# Redesigning a minibinder against an isochorismatase hydrolase

The target is an isochorismatase hydrolase from Synergistales, possibly a single domain of a longer protein. Its family takes its name from enzymes that cleave isochorismate.

Target sequence: MNPQILRPKNTVMLMIDVQEKLLPAIYGKESVELNAKKLIKASQAMEIPLKVTEQYPKGLGTTVPGLAEEISPDDVFEKKAFGCFDEEGFDDFFRCTRRNQVVLFGIESHICVHTTAMQLLERDFEVTVVADGCGSRENGNHEIALRNMSACGVHVLPIESVVYQLIKVSGTPEFKQLLPLFK

The site combines helical residues (K41, Q44, A45, P65, A68, E69, E70, Q177) with loop residues (E20, E47, I71, S72, P73, D74, D75). It is rich in acid, but P65, A68, I71 and P73 offer less polar surface between the charges.

The binder is a 91-residue helical minibinder.

Starting binder sequence: PEYLERYRDILERLVAAKNSGSFDFASLSREERRLHFGLRQVKLFGPDSEAGREHARRLAARLLADRPDATEGDVERAARQLLYYARRYRQ

Modelled complex:
């Protein structure tokens, strides 16, 4: 594992499947939604590209309303595959950002998130998973998935570590915009 | 062009809904959500600031990217619309 610091100009955020019919069953769902919103707001304040996936939205609903209102529809990709790179067109959709550092979050930790993290590592991305921005229906599966991702070379960090690495210094406009989110 | 008039009409309706308290995000079409996002972005960076003006231009260019007949003047007009309505858009 090569220790790297997240840099806004090298980073893209990827939110996986935080949808109306999936999120209610997730252990810690309120924290997952809250932390996802914080990451979306951080991406806006620091001008970091955000990409979003939706699993079969005709059946599972779209991104939850509280998050969807902060997201451009142009940055939403529909899929039926669990690993994002197994869906035709995702590679172009994601690589158009030309970013090498991925901040990954969403649901479920042990299915779409884990498989996508492995696919990203295979493609030479540096991957950071926001542990408290992910979840599974069973917390045990979530914890197993985080341990496995860490063992495979994914940087597994809490949201505050990720956001503070990206901010770098206190007192900046970005810091002032984002500080209220962590109080 | 007709699409610029449609965008202006949508922006006006979004502002009116926010001001009246009748705003319902779930009822918005995809195009309405694109414009909603644009307004929030311009508001975030400040519609009276250079950063806000730059974001409005970039968002306008993105909105018109798939229209081969769009001119630089059309992009500037769309950006001015975003700035105008963002000043009135409540969070």
């Amino acid at each position: 594992m090569n220790p790297q610091i997240l840099r806004p100009k090298n980073t893209v955020m990827l939110m996986i499947d935080v949808q109306e019919k999936l999120l209610p069953a997730i252990y810690g769902k309120e924290s997952v939604e809250l932390n996802a919103k914080k990451l979306i707001k951080a991406s806006q304040a620091m001008e970091i590209p955000l990409k979003v996936t939706e699993q079969y939205p005709k059946g599972l609903g779209t991104t939850v309303p509280g998050l969807a209102e902060e997201i451009s529809p142009d940055d939403v990709f529909e899929k039926k595959a669990f690993g994002c790179f197994d869906e035709e067109g995702f590679d172009d959709f994601f690589r158009c950002t030309r970013r090498n550092q991925v901040v990954l979050f969403g649901i479920e930790s042990h299915i779409c998130v884990h498989t996508t993290a492995m696919q990203l590592l295979e493609r030479d991305f540096e991957v950071t998973v926001v542990a408290d921005g992910c979840g599974s229906r069973e917390n045990g599966n979530h914890e197993i998935a985080l341990r496995n991702m860490s063992a495979c070379g994914v940087h597994v960090l809490p949201i505050e570590s990720v956001v503070y690495q990206l901010i770098k210094v206190s007192g900046t406009p970005e810091f002032k915009q984002l500080l209220p989110l962590f109080k | 062009p007709e699409y610029l008039e449609r965008y202006r009409d949508i922006l006006e309706r979004l502002v009116a809904a926010k001001n009246s308290g009748s705003f319902d995000f779930a009822s918005l079409s995809r195009e309405e959500r694109r414009l909603h996002f644009g307004l929030r972005q311009v508001k975030l960076f400040g519609p009276d600031s250079e950063a806000g003006r730059e974001h409005a231009r970039r968002l306008a260019a993105r909105l018109l990217a798939d229209r081969p007949d769009a001119t630089e003047g059309d992009v500037e007009r769309a950006a001015r619309q975003l700035l105008y309505y963002a000043r009135r858009y409540r969070q």

In the starting model, helix 2 supplies most of the contacts. Binder R30 and R34 form salt bridges with target D74, R40 pairs with E70, and F37 lies against E70, I71 and S72. A loop before helix 2 places F25 on A68 and E69, while helix 3 brings H55 and R58 to E47 and R62 to D75.

The structures are computer models, and each verdict on binding is inferred from them, not measured at the bench. Each mutant is compared with the parent sequence, meaning the best design so far, and most carry two substitutions whose separate effects cannot be told apart.

## 1. A26R/H55K

The A26R/H55K mutant is predicted to bind much better than the starting design, so both substitutions enter the parent sequence. In the loop, A26 has no steady contact with the target; R26 forms a salt bridge with target E20 and rests against P65. On helix 3, H55 hydrogen-bonds to target E47, and K55 replaces that bond with a salt bridge. A likely reason for the gain is that positive side chains suit these acidic residues, though the pair does not show which substitution matters more.

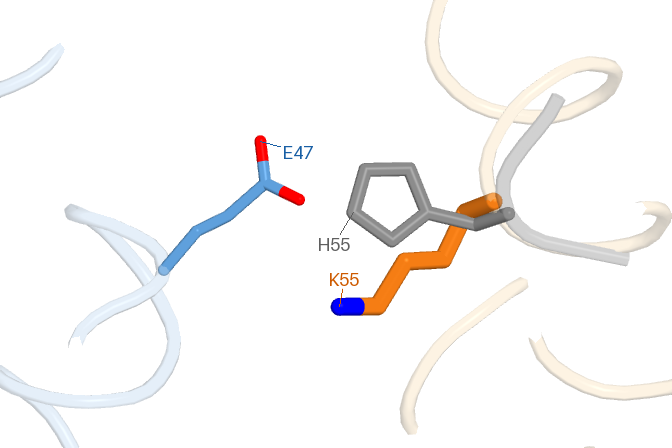
Close-up of H55K, with the old side chain in gray, the new one in orange and target E47 in blue. Dashes in these pictures mark polar contacts in a single prediction; the text goes by what most predictions agree on, which may be fewer bonds.

## 2. F37M/R62Y

The F37M/R62Y mutant is predicted to be severely damaging, and the parent sequence stands. In the parent, F37 on helix 2 covers target E70, I71 and S72, while R62 on helix 3 forms a salt bridge with D75 despite lying close to the like-charged K51. The model places neither M37 nor Y62 reliably, so their new contacts cannot be read. One plausible factor is that tyrosine lacks the positive charge that R62 offers to D75.

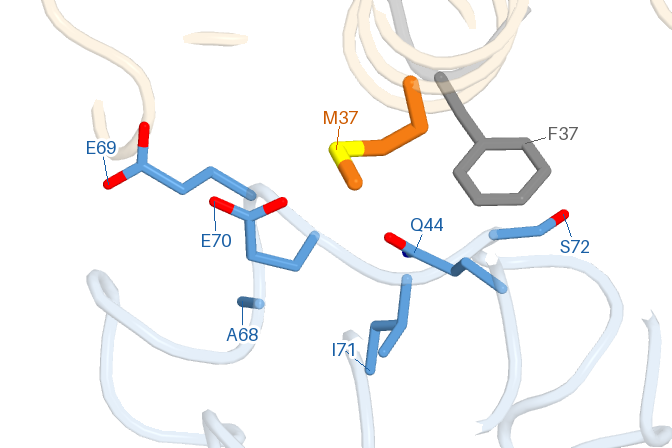
Close-up of F37M, laid onto the earlier design's pose, with target Q44, A68, E69, E70, I71 and S72.

## 3. F45M/R62E

The F45M/R62E mutant is predicted to bind worse than the parent sequence, which is kept. F45, on helix 2, packs against target E47 in the parent; M45 makes no lasting contact. At position 62 the salt bridge with D75 disappears, and E62 finds no steady partner. The charge reversal probably contributes, since glutamate and D75 are both negative, but the loss at position 45 may matter as well.

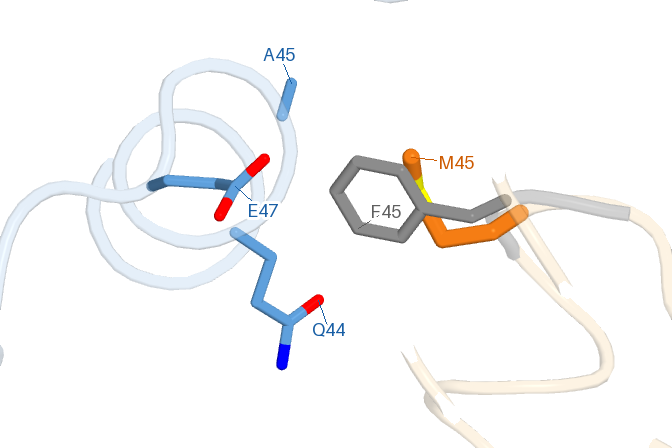
Close-up of F45M, with target Q44, A45 and E47.

## 4. L44V/F45Y

For the L44V/F45Y mutant, the predicted effect is negative, and neither substitution is carried forward. L44 sits on target Q44 in the parent sequence, whereas V44 leaves that residue and only grazes Q177. Y45 keeps the packing on E47 and adds a hydrogen bond to the backbone of target Q44. Elsewhere, however, binder K55 loses its salt bridge with E47. Valine is shorter than leucine, which may explain the weaker contact at position 44; the extra hydrogen bond does not make up the difference in the prediction.

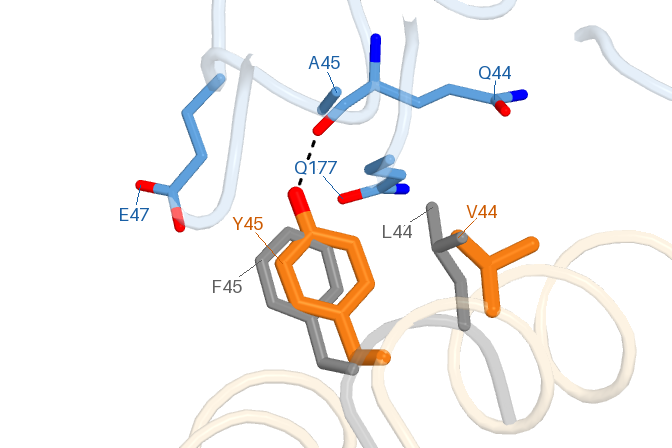
Close-up of L44V and F45Y, with target Q44, A45, E47 and Q177.

## 5. F25W/F37L

The F25W/F37L mutant is predicted to diminish binding greatly, so the parent sequence is unchanged. Its two phenylalanines cover neighboring parts of the site: F25, in the loop, packs on target A68 and E69, and F37, on helix 2, packs on E70, I71 and S72. Neither W25 nor L37 has a trustworthy position in the model. Tryptophan is larger than phenylalanine and leucine has no aromatic ring, so either change could disturb the fit, but the contacts cannot say which does.

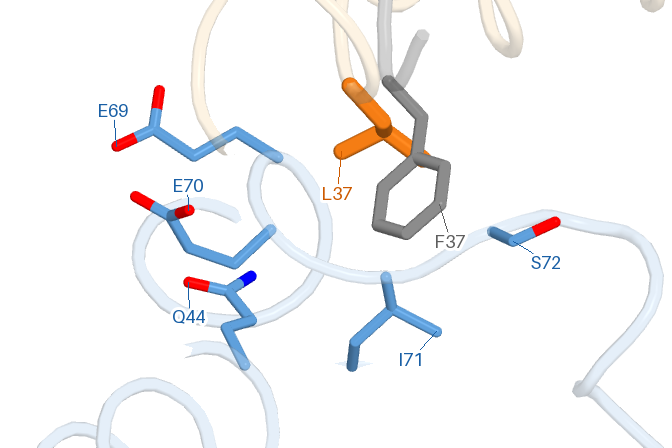
Close-up of F37L, with target Q44, E69, E70, I71 and S72.

## 6. F25I/R30Y

The F25I/R30Y mutant is predicted to be advantageous, and both substitutions join A26R and H55K in the parent sequence. I25 retains the contacts with target A68 and E69 and also reaches P65. On helix 2, R30 packs on target P73, hydrogen-bonds to its backbone and forms a salt bridge with D74. Y30 gives up that salt bridge and backbone bond, but packs on both P73 and D74 and hydrogen-bonds to D74. Binder R40 also gains a hydrogen bond to the backbone of E69. Tyrosine may suit this spot because it joins an aromatic face for proline with a hydroxyl for the acid.

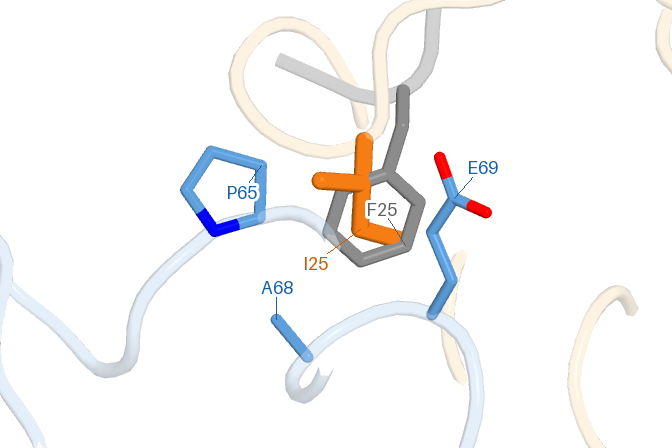
Close-up of F25I, with target P65, A68 and E69.

## 7. F45Y/R58A

The F45Y/R58A mutant is predicted to bind worse than the parent sequence, which stays in place. Y45 still packs on target E47 and now hydrogen-bonds to it. On helix 3, R58 has a salt bridge with that same glutamate, while A58 has no steady contact. The model also loses the K55 salt bridge with E47 and the packing of Y30 on D74. Alanine cannot supply arginine's charge, a probable part of the cost, and tyrosine's new bond does not offset the combined losses.

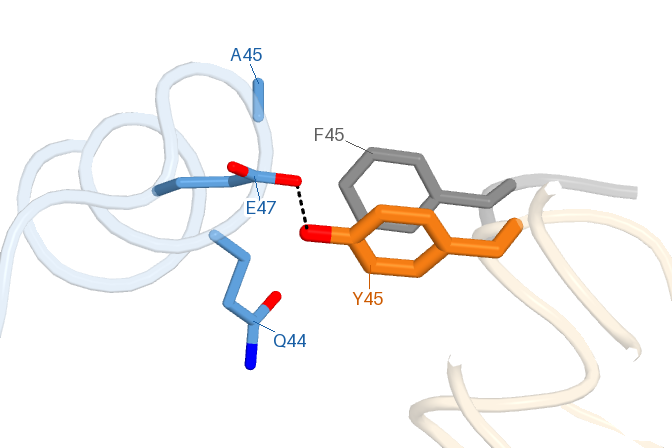
Close-up of F45Y, with target Q44, A45 and E47.

## 8. R34K/F45K

The R34K/F45K mutant is predicted to be strongly damaging, and the parent sequence is retained. K34 preserves what R34 does on helix 2: it packs on target P73 and D74 and keeps the salt bridge with D74. K45 exchanges aromatic packing on E47 for a salt bridge, but K55 loses its own salt bridge with that residue, and Y30 no longer packs on D74. In effect, one charge pair at E47 seems to replace another while the aromatic contact vanishes. Even so, the listed contacts do not fully account for so large a drop.

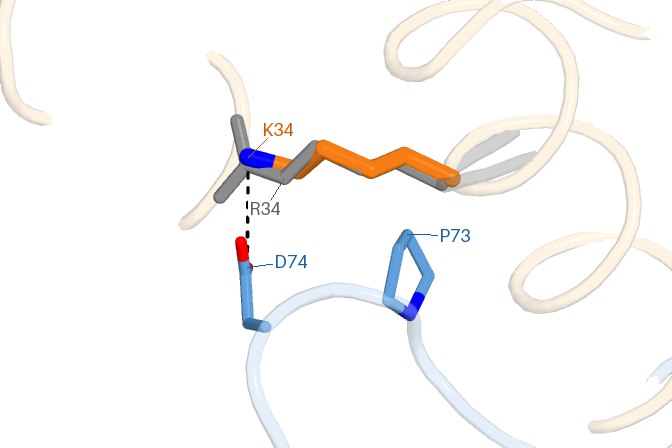
Close-up of R34K, with target P73 and D74.

## 9. F23N/H36T

The F23N/H36T mutant is predicted to bind far worse, leaving the parent sequence as it was. Both positions address target E69. F23 packs on it from the loop; H36, on helix 2, packs on it and hydrogen-bonds to its backbone. Neither N23 nor T36 keeps a steady contact. Both replacements are smaller and lack an aromatic ring, which probably leaves E69 poorly covered, although the pair cannot divide the loss between them.

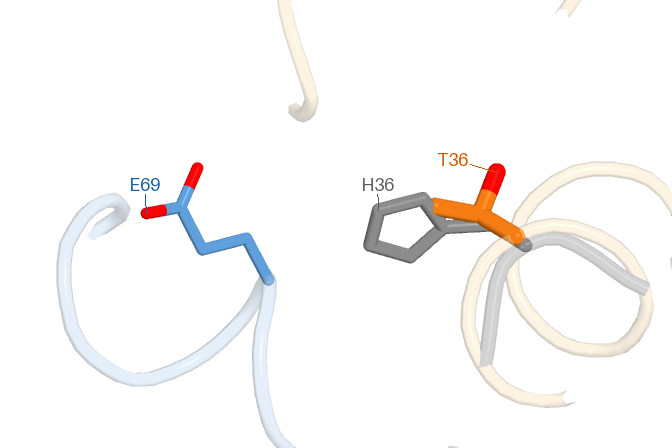
Close-up of H36T, with target E69.

## 10. Q41K/F45A

For the Q41K/F45A mutant, the predicted effect is strongly negative, and the parent sequence remains. On helix 2, binder Q41 packs on target Q44 and F45 packs on E47. The model gives no dependable placement for the binder's new K41 or for A45. Alanine is far smaller than phenylalanine and would be expected to cover E47 less well; how much the lysine contributes is unclear.

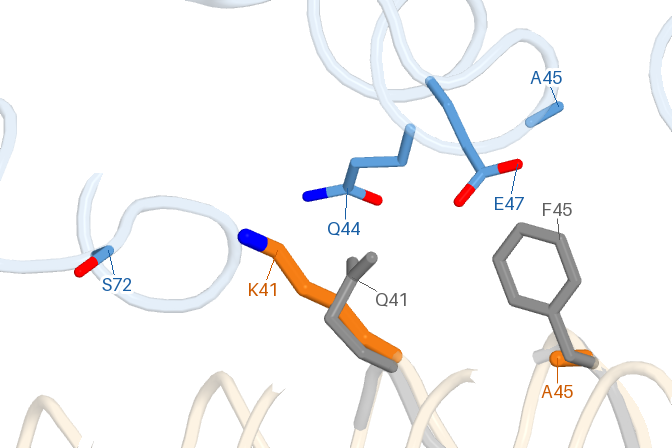
Close-up of Q41K and F45A, laid onto the earlier design's pose, with target Q44, A45, E47 and S72.

## 11. Y30E/F37P

The Y30E/F37P mutant is predicted to be highly damaging, so neither substitution is kept. Y30 packs on target P73 and D74 and hydrogen-bonds to D74; F37 covers E70, I71 and S72. Both replacements sit on helix 2, and neither is positioned with confidence. Proline is generally a poor fit within a helix, so P37 may disturb the segment that carries much of the interface. The effect of E30 remains mixed in with it.

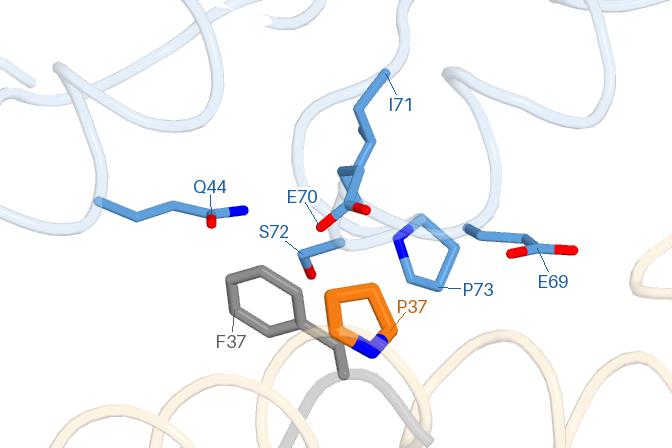
Close-up of F37P, laid onto the earlier design's pose, with target Q44, E69, E70, I71, S72 and P73.

## 12. F37L/Q41E

The F37L/Q41E mutant is predicted to bind much worse than the parent sequence, which goes forward unchanged. F37 packs on target E70, I71 and S72, and Q41 packs on Q44. The model leaves both L37 and E41 uncertain, so any contacts they make are unknown. A negative charge at position 41 seems ill-suited to such an acidic site, but the loss of the aromatic ring at 37 could matter just as much.

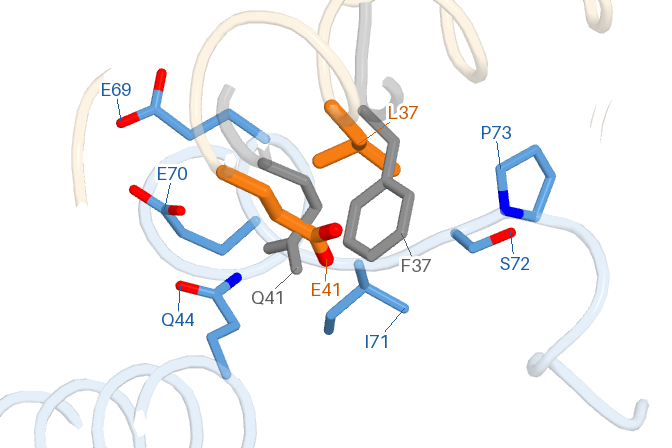
Close-up of F37L and Q41E, with target Q44, E69, E70, I71, S72 and P73.

## 13. F23R/H36Q

The F23R/H36Q mutant is predicted to diminish binding sharply, and the parent sequence holds. Target E69 is again the shared partner. R23 carries a charge that could attract it, yet makes no steady contact, and Q36 retains only a marginal touch in place of H36's packing and backbone hydrogen bond. The likely lesson is that polarity or charge alone does not replace the aromatic contacts around E69.

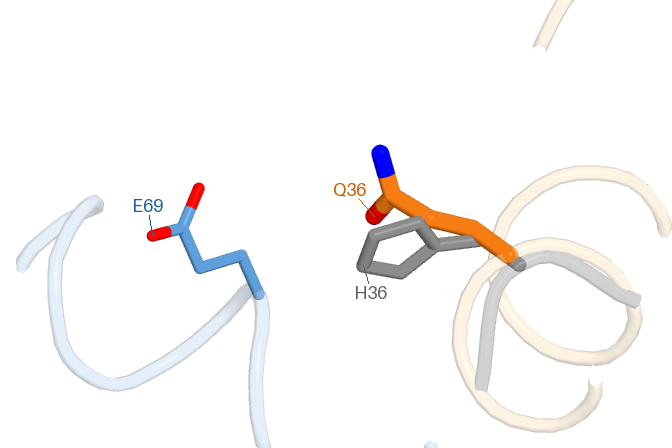
Close-up of H36Q, with target E69.

## 14. Y30L/R33M

The Y30L/R33M mutant is predicted to be severely damaging, and the parent sequence is kept. Y30 packs on target P73 and D74 and hydrogen-bonds to D74, while its helix 2 neighbor R33 also packs on P73. The poses of L30 and M33 are too uncertain to interpret. Leucine has no hydroxyl with which to bond D74, a plausible source of some of the loss; the share due to M33 cannot be separated.

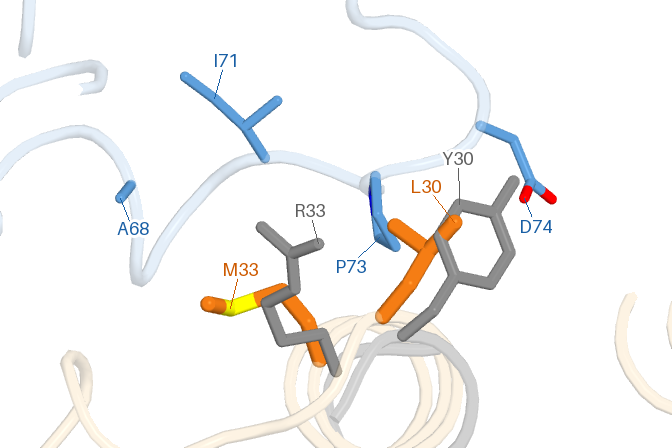
Close-up of Y30L and R33M, laid onto the earlier design's pose, with target A68, I71, P73 and D74.

## 15. F23L/Y30W

The F23L/Y30W mutant is predicted to bind far worse, and neither substitution enters the parent sequence. W30 still packs on target P73 and D74, but the hydrogen bond from Y30 to D74 is gone. In the loop, L23 makes no steady contact where F23 packs on E69. Leucine is greasy but not aromatic, which may be why it fails to replace F23, though the change at position 30 could also contribute.

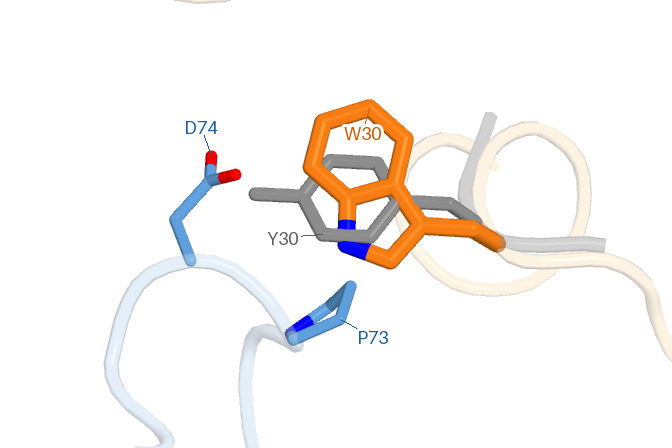
Close-up of Y30W, with target P73 and D74.

## 16. I25T/F37M

The predicted effect of the I25T/F37M mutant is strongly negative, so the parent sequence persists. I25 packs on target P65, A68 and E69, and F37 packs on E70, I71 and S72. Neither T25 nor M37 can be located with confidence. Threonine is more polar than isoleucine and probably less at home against P65 and A68, but the damage cannot be assigned to one position.

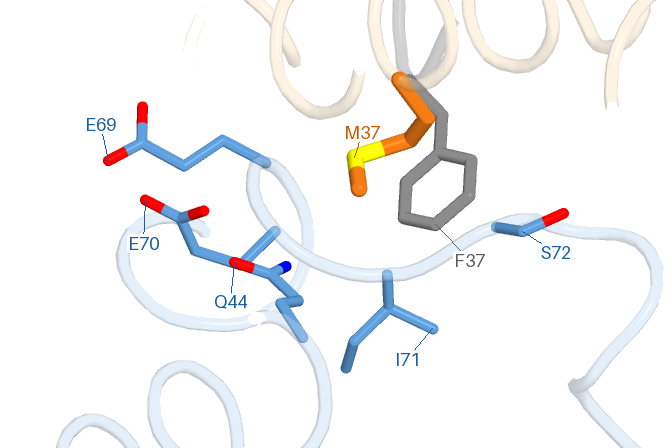
Close-up of F37M, with target Q44, E69, E70, I71 and S72.

## 17. K18Q/R26E

The K18Q/R26E mutant is predicted to be greatly damaging, and both substitutions are set aside. On helix 1, K18 makes only a slight contact with target E69. R26 does more, forming a salt bridge with E20 and packing on P65. The model does not fix either new side chain reliably. Reversing the charge at position 26 puts a glutamate where an arginine meets E20, so repulsion is a reasonable suspect, with K18Q an unresolved second factor.

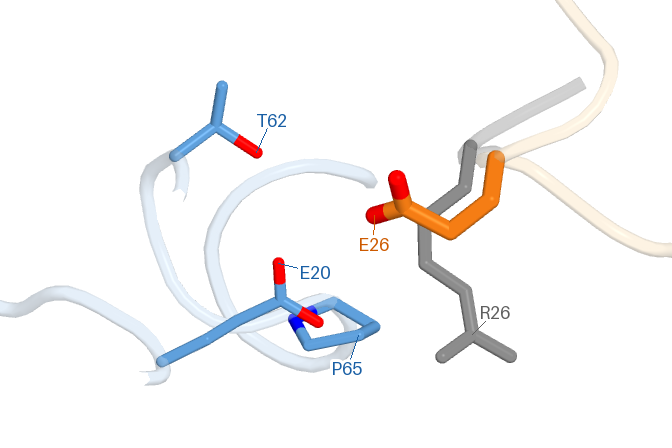
Close-up of R26E, laid onto the earlier design's pose, with target E20, T62 and P65.

## 18. I25L/R26K

The I25L/R26K mutant is predicted to bind much worse than the parent sequence, which is not altered. L25 keeps its packing on target A68 and E69 but loses P65. K26 keeps the salt bridge with E20, yet it too loses P65, and binder R40 drops its hydrogen bond to the backbone of E69. The shared loss at P65 suggests that shape matters here as well as charge and greasiness, though such conservative changes do not obviously explain so large an effect.

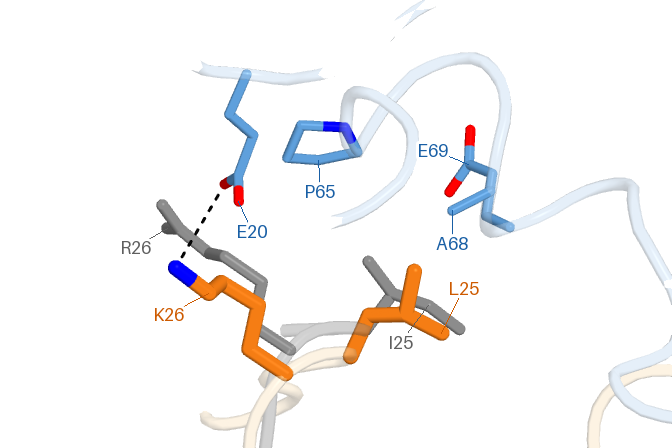
Close-up of I25L and R26K, with target E20, P65, A68 and E69.

## The resulting design

The best design overall is the F25I/R30Y mutant built on A26R/H55K. It therefore differs from the start at four positions: I25, R26, Y30 and K55. It is predicted to bind far better than the starting design, and its modelled interface is confident.

Final binder sequence: PEYLERYRDILERLVAAKNSGSFDIRSLSYEERRLHFGLRQVKLFGPDSEAGREKARRLAARLLADRPDATEGDVERAARQLLYYARRYRQ

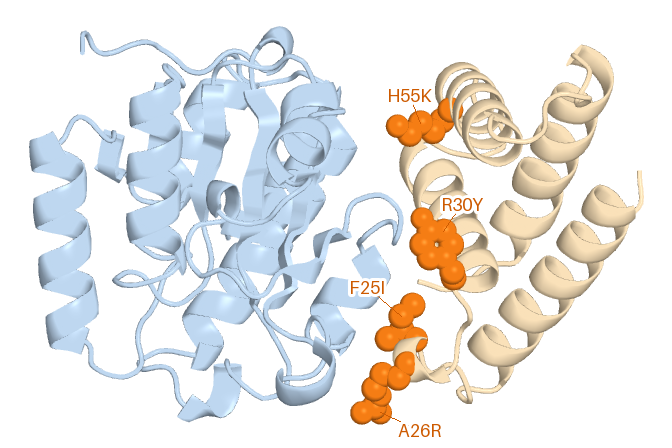
The whole final complex, with the target in pale blue, the binder in pale orange and the side chains that differ from the start as orange spheres.

## What this target wants from a binder

The predictions favor a binder that meets the acidic residues with positive charge and covers the surface between them with well-fitted, largely aromatic side chains.

In the loop, they favor I25 and R26 together, with both touching target P65 and R26 also pairing with E20. Threonine or leucine at 25, and lysine or glutamate at 26, appear only in mutants predicted to do worse. F23 and H36 cover E69, and none of the smaller, polar or non-aromatic replacements tried there keeps more than a marginal contact.

On helix 2, Y30 combines packing on P73 with a hydrogen bond to D74, and F37 covers E70, I71 and S72. Leucine, methionine and proline at 37 all occur in mutants with large predicted losses, so an aromatic residue looks valuable there, even though each was tested alongside another change. F45 is favored over the alternatives tried opposite E47, including tyrosine, whose added hydrogen bonds come with losses elsewhere.

Positive charge appears useful where R34 meets D74, R40 meets E70, K55 and R58 meet E47, and R62 meets D75. Lysine preserves the R34 contacts, but its own effect is not isolated.

The predictions advise against placing acids on this face, breaking helix 2 with proline, or trimming the side chains that cover E47 and E69. They also caution against judging a substitution by one new bond, since several mutants gain a contact locally and are still predicted to bind worse overall. Because most evidence comes from paired substitutions, these remain preferences for the site as a whole, not proven rules for each residue.